Researcher: The target is the divalent-cation tolerance protein CutA from Erythrobacteraceae.

Target sequence: MTALIYCPFPDAATAERLGGQLLAENLIGCINIGGPIRSLFCWQGEMGAGEEIPALIKTDASLLDRAVTRLEALHPYDTPAIMGWRCDSAGSGTAQ

Starting minibinder: RELLEPFASLRRYRRAQRLVELLASGEPTEEERREREDLIRRGGSAKAIRRLLAVLPPEKRRRVLAVYEASGGRPPMSVEEMRRAVEELDRAN

Folding the sequences together gives this model.
């Protein structure tokens, strides 16, 4: 059963390096590294902004928790935003 | 504050990235030297610094350490912690 992980990174090189490591550890099937996004934050009424590189990661539901835990350990942020979920449906080729 | 975690993580990473760049520089300008000293004084993310060191060539890691030692360092990344991190990374290579 397919699962997905969304995670922003500080730059493309970091996304490639960490995605490559997760692939090498057999924790994920692929990583789609996006283009730059503008991240907006609001805390105590003040807005902040920054640039990040988002990534969408495909894995198996049985590996989801391990992949998330490993990515959190490797990620250079103190508290990275890592969100994972199981897919309710997947294309027949994707489910293979 | 902890409630700024997503914003603070990116900002803290960018400060660590800039600090490592400045520590690794062979010929900083006077303005860059002042910026480096200010960033050391502010402190930052030890996790981010360790991850950034891991992708530097060994000679640049050693330059980072030498410059950081001369500055005296600052918690949470003491001179001894920086030295230990560089030594661990050099052994892995």
């Amino acid at each position: 059963m397919t699962a997905l992980i969304y995670c922003p990174f500080p730059d493309a090189a970091t996304a490639e390096r960490l995605g490559g490591q997760l692939l090498a550890e057999n924790l994920i099937g692929c990583i789609n590294i996006g283009g730059p996004i503008r991240s907006l934050f609001c805390w105590q009424g003040e807005m902040g902004a920054g640039e990040e590189i988002p990534a969408l990661i495909k894995t198996d539901a049985s590996l989801l928790d391990r992949a998330v835990t490993r990515l959190e350990a490797l990620h250079p942020y103190d508290t990275p935003a890592i969100m994972g979920w199981r897919c309710d449906s997947a294309g027949s080729g994707t489910a293979q | 504050r902890e409630l700024l975690e997503p914003f603070a993580s990116l900002r803290r990473y960018r400060r660590a990235q800039r600090l490592v760049e400045l520590l690794a520089s062979g010929e900083p300008t006077e303005e860059e030297r002042r910026e480096r000293e200010d960033l050391i004084r502010r402190g930052g993310s030890a996790k981010a610094i360790r991850r950034l060191l891991a992708v530097l060539p060994p000679e640049k890691r050693r330059r980072v350490l030498a410059v950081y030692e001369a500055s005296g360092g600052r918690p949470p990344m003491s001179v001894e912690e920086m030295r230990r991190a560089v030594e661990e990374l050099d052994r892995a290579n």

All structures and binding effects here are predictions, not measurements.

Assess whether the binder variant Gln17→Lys + Lys47→Gly is likely to gain or lose affinity.

Modeller: Likely to lose a great deal, with no reliable pose. Gln17, in helix 1, only grazes target Asp11, but Lys47, in helix 3, hydrogen-bonds to the target backbone at Glu72, His75 and Tyr77. Glycine cannot supply those bonds, making it the likelier cause.

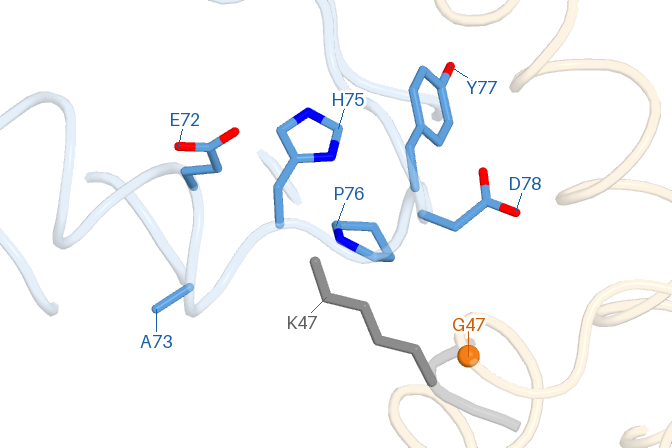
Lys47→Gly near target Glu72, His75 and Tyr77, with the old side chain gray, the new orange and target residues blue. Here and below, any dashes link polar atoms that lie close in one sampled model; the discussion ignores those that don't recur across predictions.

Researcher: Gain, loss or no change from Pro6→Leu + Leu10→Arg?

Modeller: A predicted gain, so both carry forward. In helix 1, Leu6 packs against target Thr79 and Ala81, where proline hardly reached Thr79. Arg10 keeps leucine's packing on target Glu52 and Tyr77, gives up Gly50 and adds a salt bridge to Glu52. Either substitution could be responsible.

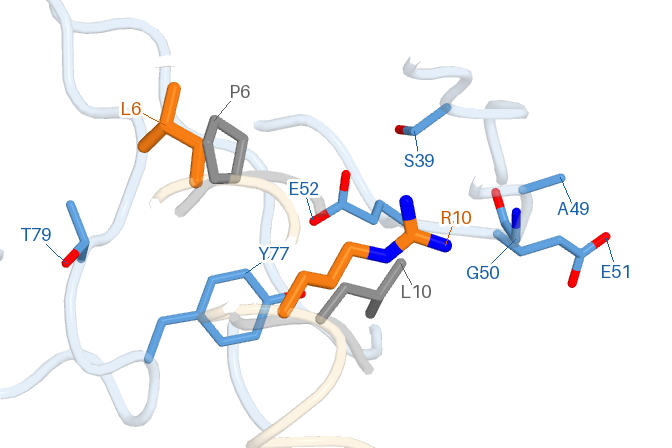
Pro6→Leu and Leu10→Arg with target Glu52, Tyr77 and Thr79.

Researcher: In your view, is Phe7→Ser + Ser9→Glu a gain or a loss?

Modeller: Seemingly a large loss; the prediction finds no dependable pose. Serine is probably too small to replace Phe7 against target Phe41 and Gly48. Ser9 hydrogen-bonds to the target backbone at Asp78 and Thr79, where glutamate would bring bulk and a repelling charge.

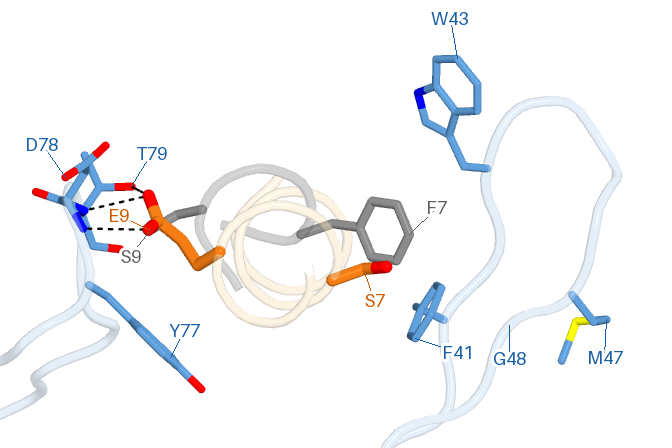
Phe7→Ser and Ser9→Glu with target Phe41, Asp78 and Thr79.

Researcher: Does Glu5→Tyr + Arg10→Phe + Arg12→Ala lose or gain affinity relative to the best design so far?

Modeller: It loses heavily in the prediction. Tyr5 has a backbone hydrogen bond to target Thr79 but lacks glutamate's packing there, and Phe10 rests on target Phe41, Gly50 and Glu52. The salt bridges from Arg10 to target Glu52 and Arg12 to target Asp78 both vanish, suggesting aromatic packing cannot replace them.

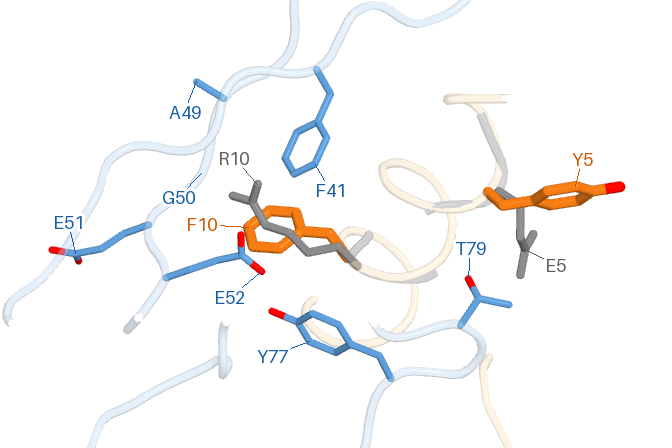
Glu5→Tyr and Arg10→Phe with target Phe41, Glu52 and Thr79.

Researcher: Assess the likely effect of Lys47→Leu + Val55→Lys.

Modeller: Likely a steep drop in affinity, with no settled pose. Leucine cannot donate lysine's hydrogen bonds to the target backbone. Further along helix 3, Val55 lies against target Arg17, which could repel an incoming lysine.

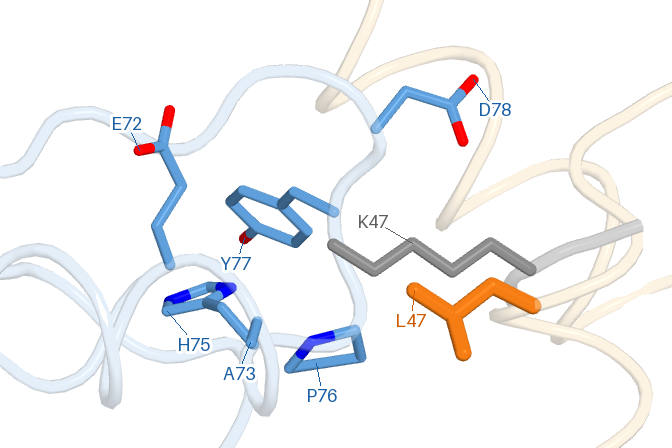
Lys47→Leu with target Glu72, His75 and Tyr77.

Researcher: Gain, loss or no change from Phe7→Trp + Ser45→Thr?

Modeller: A large predicted loss, and the placement becomes uncertain. Tryptophan may crowd the spot beside target Phe41. Ser45, in a binder loop, hydrogen-bonds to target Asp78; threonine keeps the hydroxyl, but its methyl might not fit.

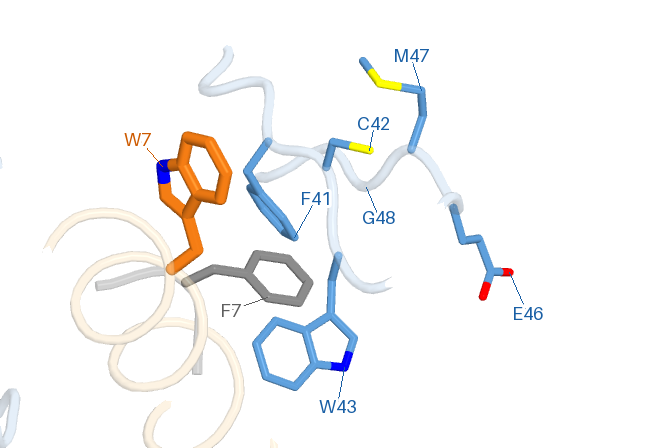
Phe7→Trp with target Phe41, Trp43 and Gly48.

Researcher: How does Phe7→Leu + Arg11→Phe + Arg51→Ala look for binding?

Modeller: Seemingly a gain, as modelled, and all are kept. Leu7 and Phe11 both pack against target Phe41 and Trp43, whereas Arg11 only brushed target Glu46. In helix 3, Ala51 still touches target Pro76 but loses arginine's hydrogen bonds to the Ala73 and Leu74 backbone. Covering the aromatic strand residues plausibly outweighs that.

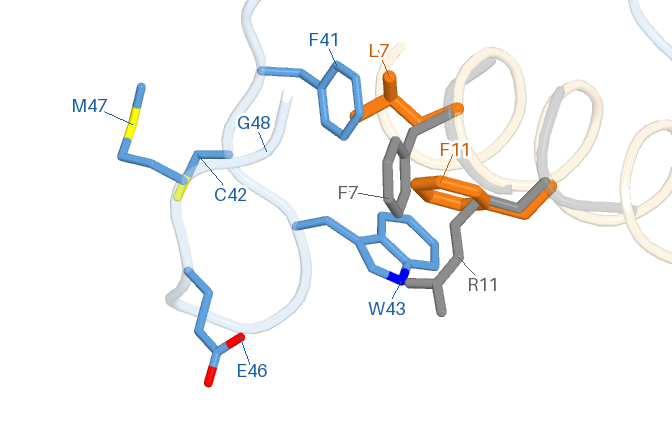
Phe7→Leu and Arg11→Phe with target Phe41 and Trp43.

Researcher: Against the best design so far, does Ala8→Val + Tyr13→Trp + Lys47→Tyr lose or gain?

Modeller: It is predicted to lose badly, with no trustworthy pose. Ala8 skims target Trp43, and Tyr13 nestles against target Pro10, Pro76 and Tyr77, so larger side chains may disturb helix 1's fit. Tyrosine also lacks the amine that lets Lys47 grip the target backbone.

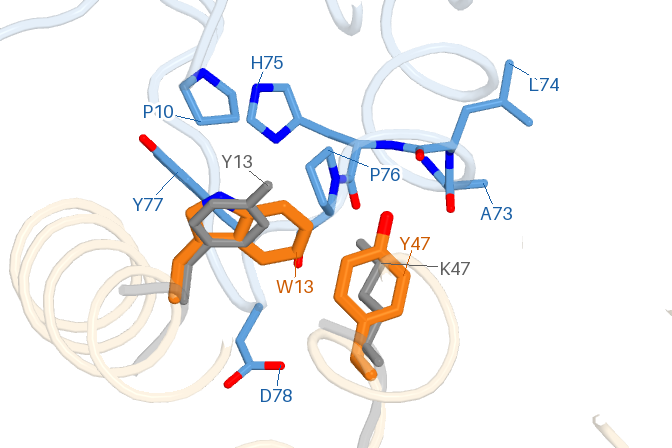
Tyr13→Trp and Lys47→Tyr laid onto the earlier design's pose, with target Pro10, Pro76 and Tyr77.

Researcher: Assess whether Leu7→Phe + Arg14→Glu + Lys47→Glu is likely to gain or lose.

Modeller: Likely to lose greatly; no clear pose emerges. Phe7 was accommodated earlier, so I suspect the charge reversals. Arg14, in helix 1, hydrogen-bonds to the target backbone at Pro10 and Glu51. Like Lys47, it is a donor, and glutamate cannot fill that role.

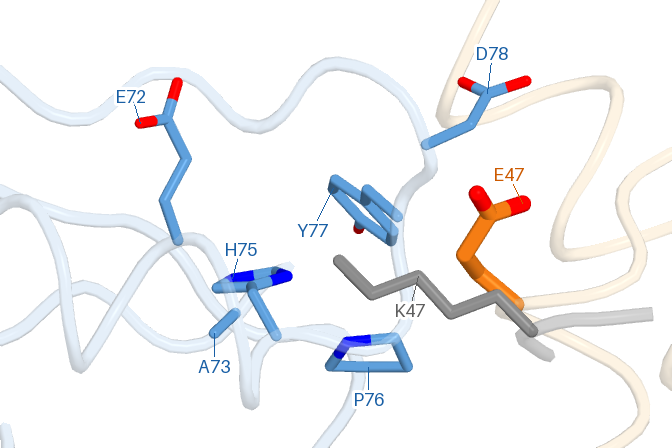
Lys47→Glu with target Glu72, His75 and Tyr77.

Researcher: Gain, loss or no change from Leu6→Ala + Ala8→Arg + Ser9→Asn?

Modeller: A large computed loss. Neither Ala6 nor Arg8 holds a steady target contact. Asn9 hydrogen-bonds to target Thr79 and packs on Tyr77, but lacks serine's bond to the Asp78 backbone. Binder Glu5 also lets go of Thr79, so a looser hold on this target loop may be the cost.

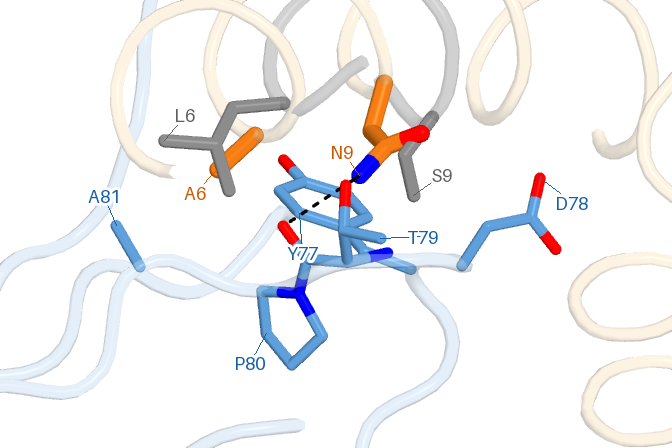
Leu6→Ala and Ser9→Asn with target Asp78, Thr79 and Ala81.

Researcher: Do you see Glu5→Asp + Leu7→Val + Lys47→Glu as a gain or a loss?

Modeller: Seemingly a severe loss, with no convincing predicted pose. The shorter Asp5 and Val7 may fall short of target Thr79 and the Phe41–Trp43 patch, respectively. Glu47 would put negative charge near the target backbone oxygens that lysine engages.

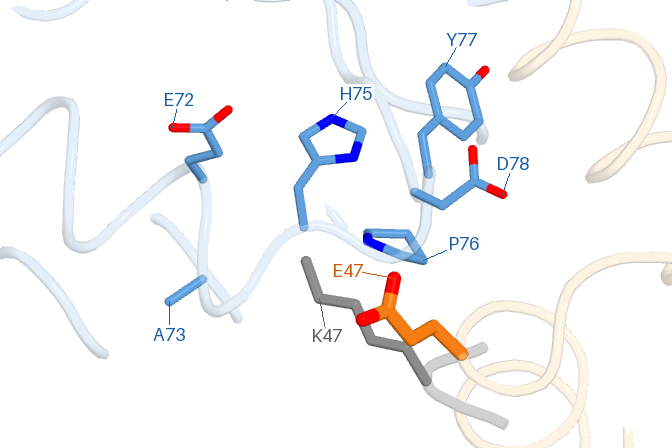
Lys47→Glu beside target Glu72, His75 and Tyr77.

Researcher: Does Leu6→Arg + Ser45→Val + Ala51→Leu lose or gain affinity?

Modeller: It loses a lot by prediction, and the pose is unresolved. Arg6 brings charge where leucine packed on target Thr79 and Ala81, and Val45 has no hydroxyl for target Asp78. The effect of Leu51 near target Pro76 is unclear.

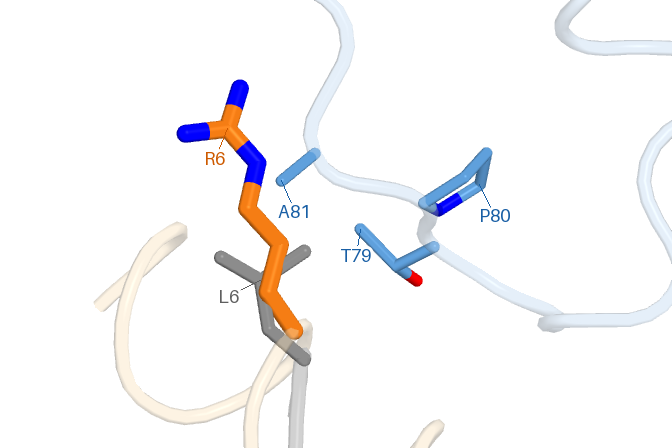
Leu6→Arg with target Thr79, Pro80 and Ala81.

Researcher: Assess the likely affinity change for Arg10→Trp + Gln17→Met + Ser45→Asn.

Modeller: Likely a major loss. Asn45 preserves the hydrogen bond to target Asp78, while Met17 makes no lasting contact. Trp10 packs on target Phe41, Gly50 and Glu52 but gives up Tyr77 and the Glu52 salt bridge. That resembles Phe10, suggesting an aromatic ring suits this position poorly.

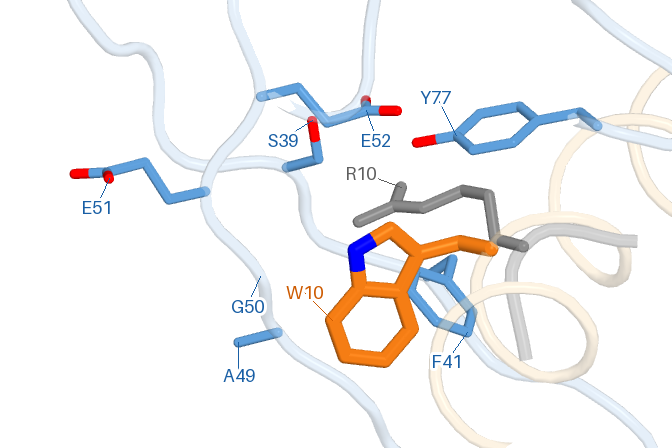
Arg10→Trp with target Phe41, Glu52 and Tyr77.

Researcher: Gain, loss or no change from Glu5→Arg + Arg10→Leu + Arg12→Ala?

Modeller: A predicted loss, clear but not drastic. Arg5 holds target Thr79 only through a backbone hydrogen bond, and the salt bridges to target Glu52 and Asp78 disappear. Unlike the aromatics, Leu10 stays against target Tyr77, which may soften the loss.

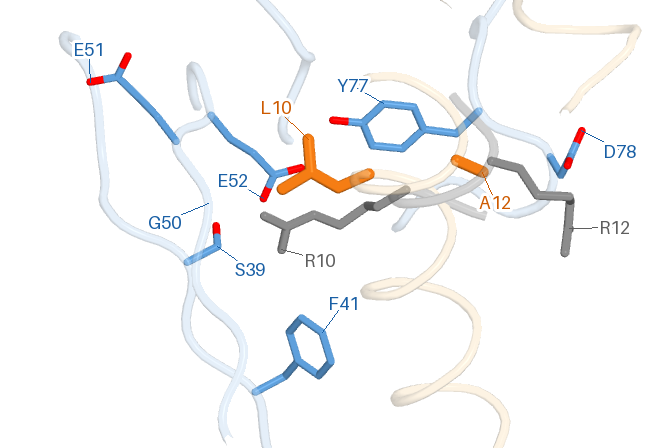
Arg10→Leu and Arg12→Ala with target Glu52, Tyr77 and Asp78.

Researcher: What is your view of Leu4→Ser + Gln17→Glu + Glu59→Ala?

Modeller: Seemingly a gain in predicted binding, so all carry forward. The contacts do not explain it. Ser4 only grazes target Trp43, where leucine packed, and Glu17 puts a like charge near target Asp11. Position 59, in helix 4, has no steady target contact before or after.

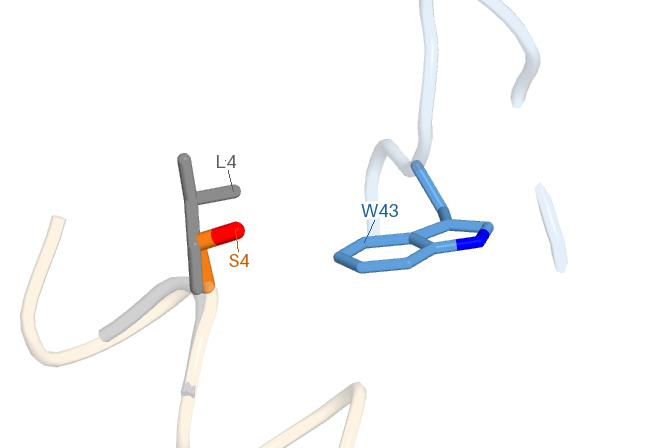
Leu4→Ser with target Trp43.

Researcher: Does Ser4→Leu + Arg12→Gly + Ala51→Arg lose or gain against the best design so far?

Modeller: It loses sharply in the prediction, leaving no credible pose. Leu4 and Arg51 both had a place in the starting interface, which points toward Gly12. Glycine removes the salt bridge to target Asp78 and may destabilize helix 1.

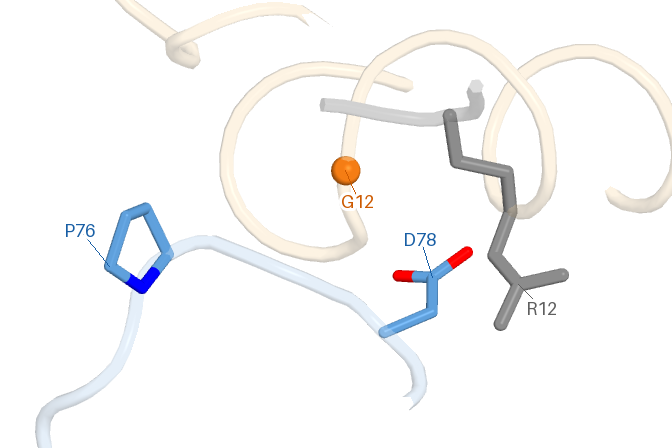
Arg12→Gly with target Pro76 and Asp78.

Researcher: Assess whether Leu7→Lys + Arg10→Asp + Arg12→Val is likely to gain or lose.

Modeller: Likely to lose considerably. Lys7 scarcely reaches target Phe41 and leaves Trp43. Asp10 hydrogen-bonds to target Tyr77 but faces Glu52 with a like charge, and lacks the bond Arg10 had gained to target Ser39. Val12 packs on Trp43 instead of pairing with Asp78. Lost hydrophobic cover and charge pairing probably both contribute.

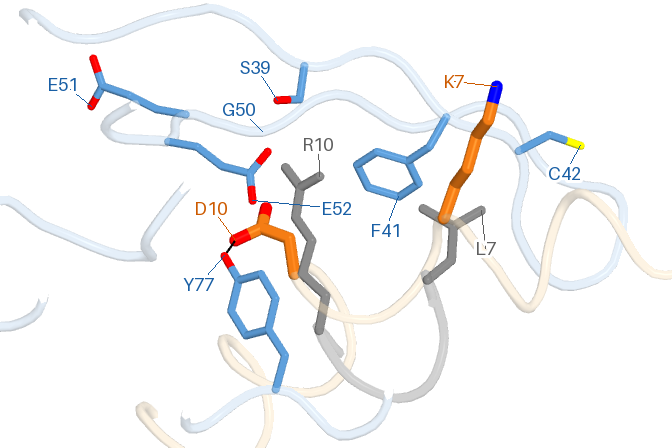
Leu7→Lys and Arg10→Asp with target Phe41, Glu52 and Tyr77.

Researcher: Which design is best overall?

Modeller: The one combining Leu4→Ser + Pro6→Leu + Phe7→Leu + Leu10→Arg + Arg11→Phe + Gln17→Glu + Arg51→Ala + Glu59→Ala. It is predicted to bind far better than the start, with a confidently modelled interface.

Final sequence: RELSELLASRFRYRRAERLVELLASGEPTEEERREREDLIRRGGSAKAIRALLAVLPPAKRRRVLAVYEASGGRPPMSVEEMRRAVEELDRAN

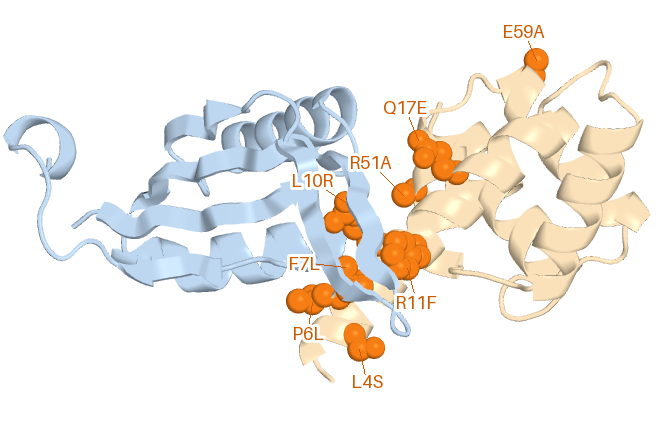
The final complex, with the target pale blue, the binder pale orange and side chains that differ from the start as orange spheres.

Researcher: What does this target want from a binder?

Modeller: Substitutions always came in groups, so individual roles are inferred. The predictions favor a helix 1 that matches both the target's hydrophobic and acidic patches. Leu7 and Phe11 cover target Phe41 and Trp43, Leu6 meets Thr79 and Ala81, and Tyr13 fits against Pro10, Pro76 and Tyr77. Arg10 and Arg12 pair with target Glu52 and Asp78.

They also favor donors to the target backbone at binder Ser9, Arg14 and Lys47, with Glu5 bonding to target Thr79 and a small polar residue at 45 facing Asp78. In helix 3, Ala51 and Val55 suffice against target Pro76 and Arg17.

Avoid replacing Lys47: every variant that did so lost its predicted pose. The predictions also argue against removing Arg12, aromatic or acidic residues at binder position 10, and polar residues or tryptophan at position 7.